# Minibinder variants against a Methanocella heavy-metal-associated domain

The target was a heavy-metal-associated sequence from a Methanocella cation transport ATPase, possibly a single domain of the protein.

Target sequence: MAEKKVTLIIEGMHCSHCASAIAEALKRLKGVKGADVLFTTGKAKVSYDPDLVKVDDMAKAIESLGYEVKGIRE

The binder was a helical protein of 91 residues.

Starting sequence: SSPRELRDDMEDNLNALKRIRKSGDFQMLKDFGNQLAAMKNDSVYRELGKMISREVNKAEKAAGGKVSRKEFDRLADRIEKLIKDFFDALQ

Co-folded model of the target and the binder:
Amino acid sequence: MAEKKVTLIIEGMHCSHCASAIAEALKRLKGVKGADVLFTTGKAKVSYDPDLVKVDDMAKAIESLGYEVKGIRE
Amino acid sequence: SSPRELRDDMEDNLNALKRIRKSGDFQMLKDFGNQLAAMKNDSVYRELGKMISREVNKAEKAAGGKVSRKEFDRLADRIEKLIKDFFDALQ
Repeated sequence: MAEKKVTLIIEGMHCSHCASAIAEALKRLKGVKGADVLFTTGKAKVSYDPDLVKVDDMAKAIESLGYEVKGIRE
Repeated sequence: SSPRELRDDMEDNLNALKRIRKSGDFQMLKDFGNQLAAMKNDSVYRELGKMISREVNKAEKAAGGKVSRKEFDRLADRIEKLIKDFFDALQ
């Protein structure tokens, strides 16, 4: 199965509860294999299947929680 | 990891430490180490996190549980050097 990694740069994440909520939202997306969300750096490191989920879907999930995705590193 | 990725990671962690230092919040410094040490998908970050957490715990114990601002700033200096040395050794 295909696996890709992406780092999402997130503005507005300032606590461990924020990071947990984002990780849970990402993991609920079909095709996300793992998500480590680091509130101290403002980064989400996501492993995913690009045939099942797109980075834009991840960004939308994060933004629906009230955070801003400022950038993407592949 | 590529050299560019390692530099980006180092800068991310140094920037996080800069924000924590500005806050003066010792709990944020503990959270920094513990969060990295608990990463499930990156053994490099787990190792860095363990090293940071050991320094934070040692400083807290030496201070009798109440870390002064001076002690906090000195700890942050040591962690800054630790982060730099850690990523330099990987290159």

The site lay mainly on the target's β-strands, including Lys5, Gly34 to Leu38, Lys43, Lys45 and Arg73, and on the loop from Phe39 to Thr41. Nothing was measured in an assay: all structures and effects on binding were a model's predictions. The starting design could not be placed reliably on the target, and it served as the first running best.

## F32S

Predicted binding was reduced by F32S, in binder helix 2. Serine removed a large hydrophobic ring, but neither design had a dependable position on the target, so no particular contact could be blamed.

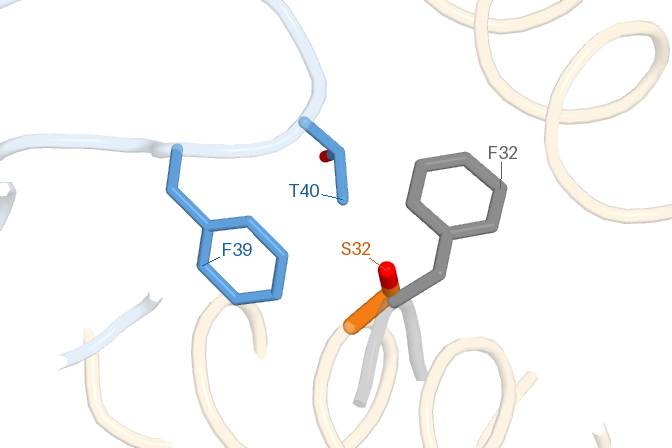
F32S is shown near target Phe39 and Thr40, with the old side chain gray, the new one orange and target residues blue. Each close-up shows one of several predicted models, with close polar atoms joined by dashes; only those that persist from model to model count as bonds in the text.

## D12E and K40F

Combining D12E in helix 1 with K40F in a binder loop reduced predicted binding. One mutation lengthened an acid and the other exchanged a positive charge for an aromatic ring. The binding geometry stayed uncertain, and their effects could not be separated.

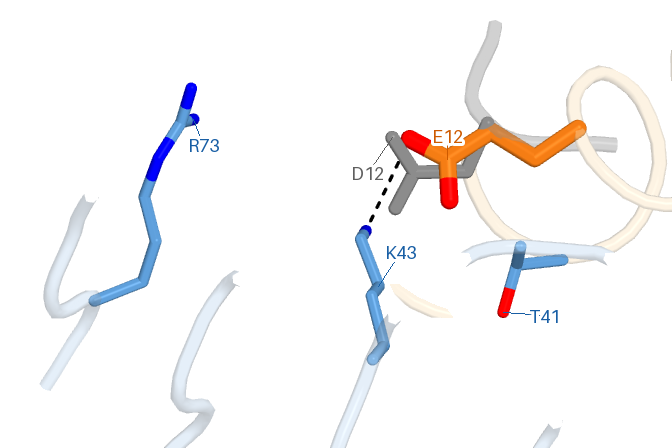
D12E is shown with target Thr41, Lys43 and Arg73.

## I20S

With I20S in helix 1, predicted binding was reduced. A small polar residue in place of isoleucine may have loosened the binder's own packing, though there were no reliable target contacts to interpret.

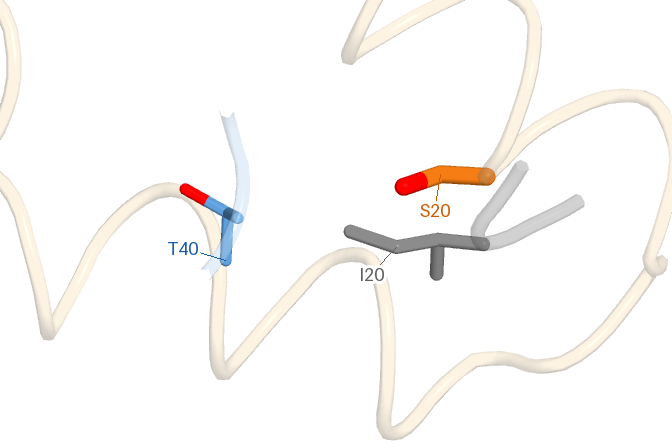
I20S is shown beside target Thr40.

## D12Y and A16N

The helix 1 pair D12Y and A16N reduced predicted binding. Both side chains grew and a negative charge disappeared, but with the complex still ill-defined, the cause remained open.

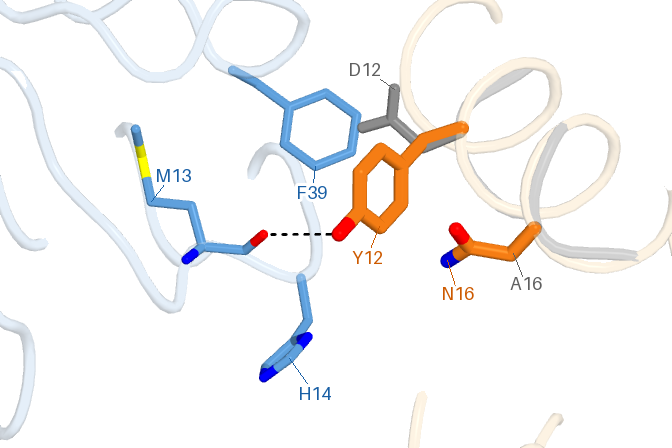
D12Y and A16N are shown with target Met13, His14 and Phe39, with the old binder laid onto the new pose.

## Q27K

Q27K, in helix 2, left predicted binding essentially unchanged. The added positive charge did not settle the binder's placement, and the starting design remained the running best.

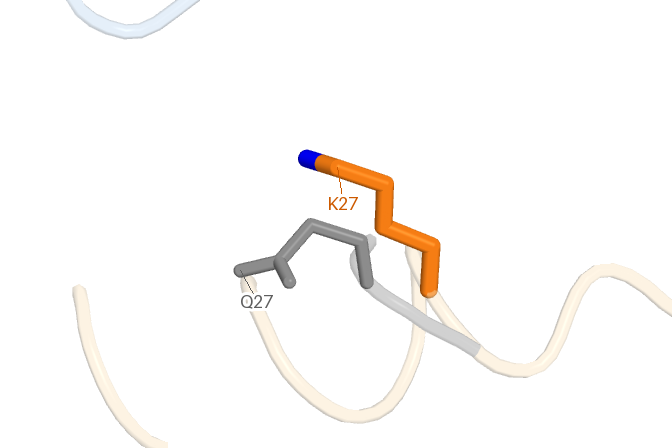
Q27K is shown with no target residue close enough to be drawn.

## L36I

Predicted binding improved with L36I in helix 2, and this variant became the running best. The binder now had a well-defined position, yet its Ile36 made no consistent contact with the target. Moving the side chain's branch closer to the backbone may have acted indirectly, through the binder's own packing.

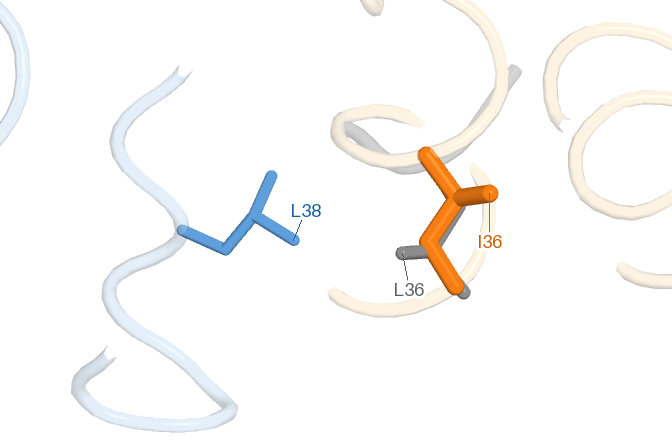
L36I is shown near target Leu38.

## A16L

A16L, in helix 1, greatly reduced predicted binding. Binder Ala16 had rested against target Thr41, whereas the leucine variant could not be positioned with confidence. The space beside that loop probably suited a methyl group better than a bulky side chain.

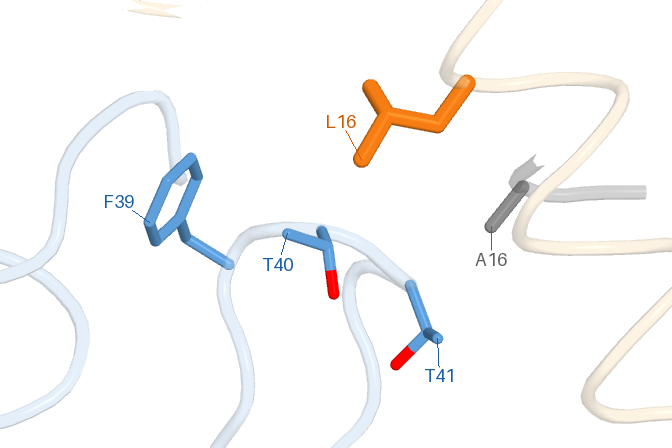
A16L is shown with target Phe39, Thr40 and Thr41.

## E5Y

Predicted binding was sharply reduced by E5Y in helix 1. Binder Glu5 had only grazed target Lys5, but with tyrosine the complex lost its defined arrangement. So light a contact hardly explained the drop, although the acid may have contributed longer-range attraction to the target's lysines.

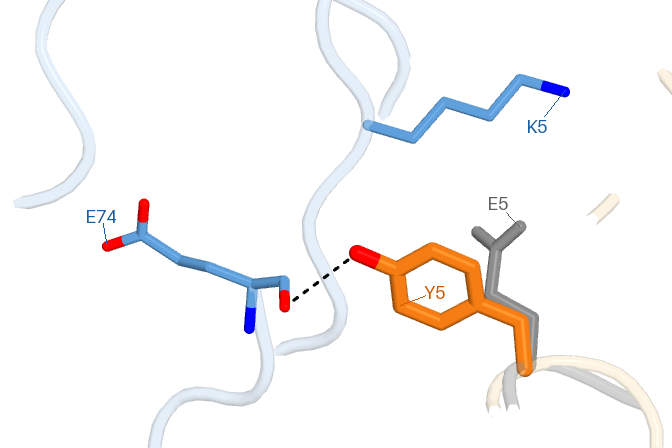
E5Y is shown with target Lys5 and Glu74.

## Q35E

Q35E, in helix 2, greatly improved predicted binding and joined L36I in the running best. Binder Gln35 had lain against target Leu38, Phe39 and Thr40, hydrogen bonding to the backbone of Phe39 and Thr40 and to the Thr40 side chain. Glu35 kept all of this except the packing against Thr40. A carboxylate is a strong acceptor for backbone NH and hydroxyl groups, which may be why it suited this loop.

Elsewhere, salt bridges formed from binder Glu5 to target Lys5 and Lys45, and from binder Asp9 to target Lys43, while binder Asn41 lost a hydrogen bond to target Asp36. Part of the gain may therefore have come from better seating of helix 1.

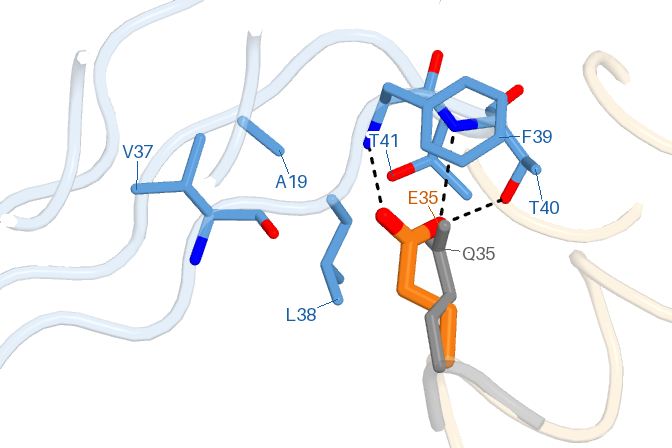
Q35E is shown with target Ala19 and the stretch from Val37 to Thr41.

## I36L

Restoring leucine in helix 2 with I36L reduced predicted binding, so isoleucine stayed. Unlike Ile36, binder Leu36 pressed against target Leu38. Binder Met39 also reached target Lys45, and binder Asn41 and Tyr45 gained hydrogen bonds to target Asp36 and Lys43, respectively. However, binder Glu5 lost its salt bridges, and binder Phe32 parted from target Thr41. Those losses apparently outweighed the added contacts.

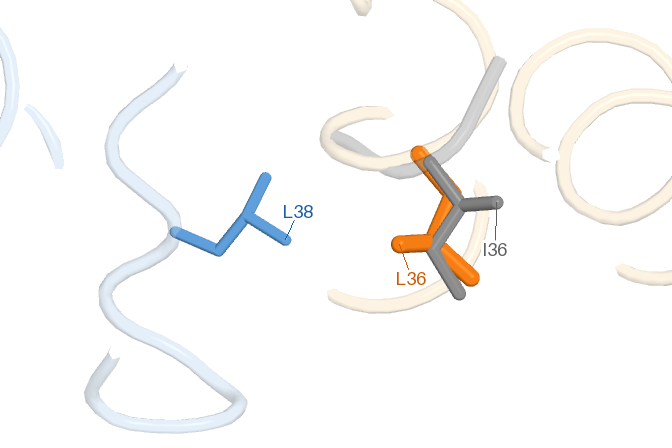
I36L is shown beside target Leu38.

## D12P

D12P, in helix 1, brought a large reduction in predicted binding. Binder Asp12 had sat against target Lys43 and formed salt bridges with it and Arg73, while the proline variant had no dependable placement. Proline removes the charge and also disrupts helical hydrogen bonding, and either could have mattered.

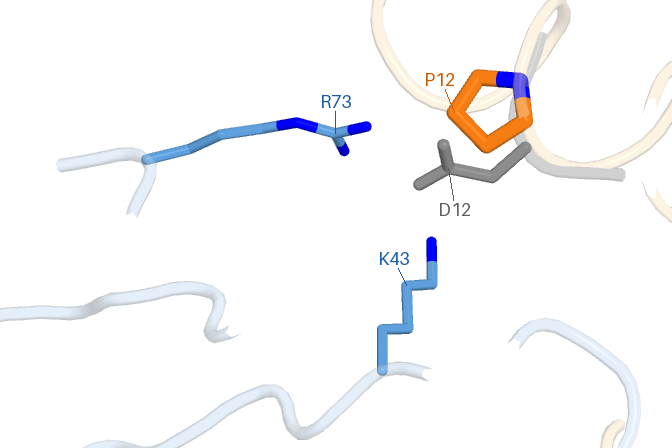
D12P is shown with target Lys43 and Arg73, with the variant laid onto the earlier design's pose.

## D8Y and E35F

Together, D8Y in helix 1 and E35F in helix 2 greatly reduced predicted binding. Binder Asp8 had contacted target Arg73, and binder Glu35 had hydrogen bonded to target Phe39 and Thr40. Afterwards the interface was uncertain. A phenylalanine side chain cannot make those bonds, a plausible cause, but neither mutation was tried alone.

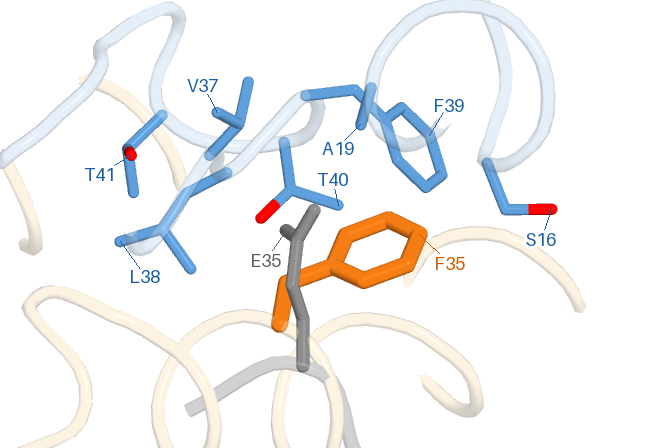
E35F is shown with target Ser16, Ala19 and Val37 to Thr41, with the variant laid onto the earlier design's pose.

## I36L and Y45N

Predicted binding improved when I36L in helix 2 was paired with Y45N in helix 3, and both passed into the running best alongside Q35E. Binder Leu36 brushed target Leu38, where isoleucine had made no lasting contact. Binder Asn45, like the tyrosine before it, only skimmed target Lys45. Target Asp36 gained a hydrogen bond from binder Asn41 and lost one to the backbone of binder Asp42.

Because I36L alone had reduced predicted binding on the same background, Y45N appeared to make the difference, at least alongside Leu36. Its direct contacts did not explain why, although this time binder Glu5 kept its salt bridges.

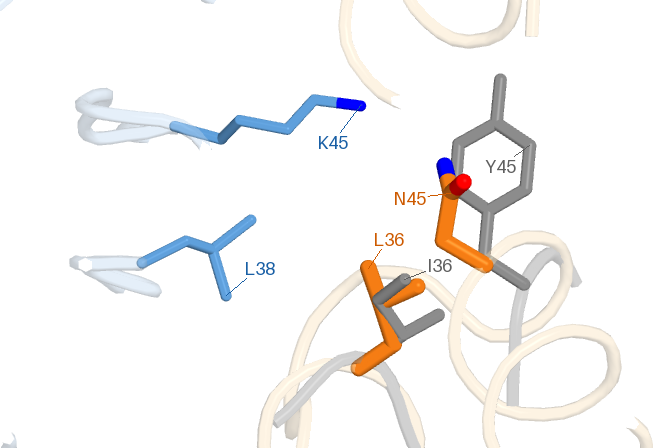
Y45N and I36L are shown with target Leu38 and Lys45.

## F32Y

F32Y, in helix 2, reduced predicted binding and was not kept. Both rings lay against target Thr40 and Thr41. Binder Asp8 gained a salt bridge to target Arg73, and binder Leu36 settled onto target Leu38, but the bridges from binder Glu5 to target Lys45 and from binder Asp9 to target Lys43 disappeared. The extra hydroxyl may have shifted the binder enough to disturb these pairs.

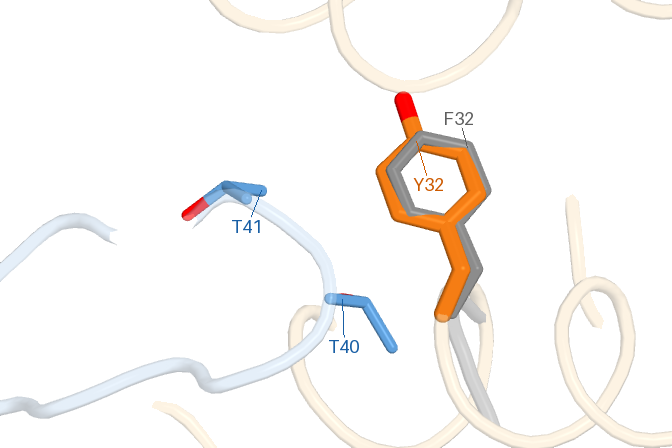
F32Y is shown with target Thr40 and Thr41.

## E5K and D42L

Predicted binding was greatly reduced with E5K in helix 1 and D42L in a binder loop. Binder Glu5 had formed salt bridges with target Lys5 and Lys45, and binder Asp42 with target Lys45. The variant could not be placed reliably. Removing both acids and adding a positive charge probably worked against this basic patch, though each mutation's share was unknown.

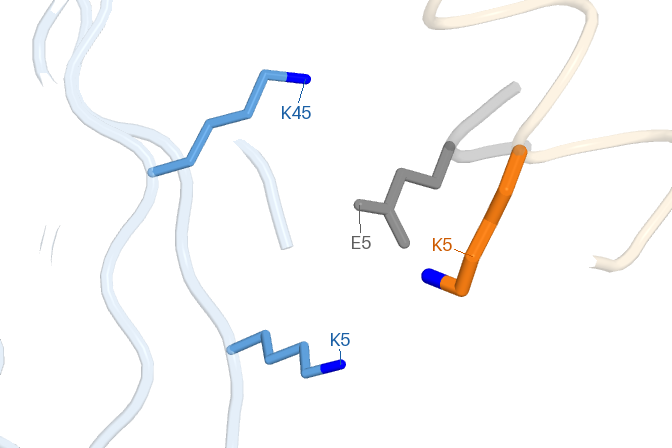
The binder's E5K is shown with target Lys5 and Lys45.

## D12P and D42E

D12P in helix 1, combined with D42E in the loop, greatly reduced predicted binding, and the running best stood. Binder Asp12 had paired with target Lys43 and Arg73, and binder Asp42 with target Lys45, but no trustworthy interface remained. D12P alone had already caused a large drop, so this said little about the charge-preserving D42E.

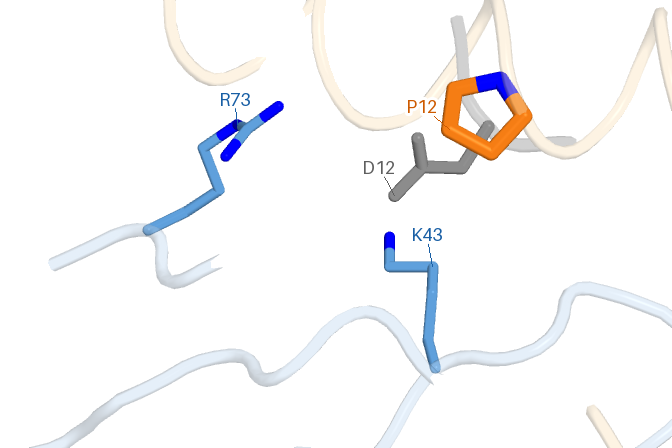
D12P is shown beside target Lys43 and Arg73.

## The design with Q35E and Y45N

The overall best differed from the start by Q35E and Y45N, with position 36 back at leucine. Its predicted binding was greatly improved over the start, and its interface was modelled with confidence.

Final sequence: SSPRELRDDMEDNLNALKRIRKSGDFQMLKDFGNELAAMKNDSVNRELGKMISREVNKAEKAAGGKVSRKEFDRLADRIEKLIKDFFDALQ

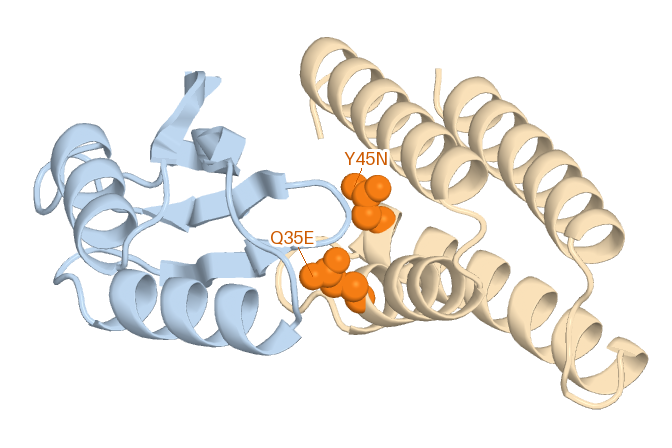
The whole final complex is shown with the target pale blue, the binder pale orange and side chains that differ from the start as orange spheres.

## What this target wants from a binder

The predictions favored acids facing the target's Lys5, Lys43, Lys45 and Arg73, supplied by binder Glu5, Asp9, Asp12 and Asp42. At the target's Phe39 to Thr41 loop, they favored glutamate at binder position 35 for hydrogen bonding, phenylalanine over serine or tyrosine at 32, and a small alanine at 16.

Binder Arg19, Met28 and Asp31 also met that loop, and binder Met39 to Asn41 lay along the target strand around Asp36, but none of these was varied alone. Asparagine was preferred to tyrosine at binder position 45 when 36 was leucine, and isoleucine to leucine at 36 when 45 was tyrosine.

The predictions argued against proline at binder position 12, bulk at 16, serine at 20 and replacing interface acids with aromatic or basic residues. Added contacts did not pay in variants that also lost helix 1 salt bridges to the target's lysines.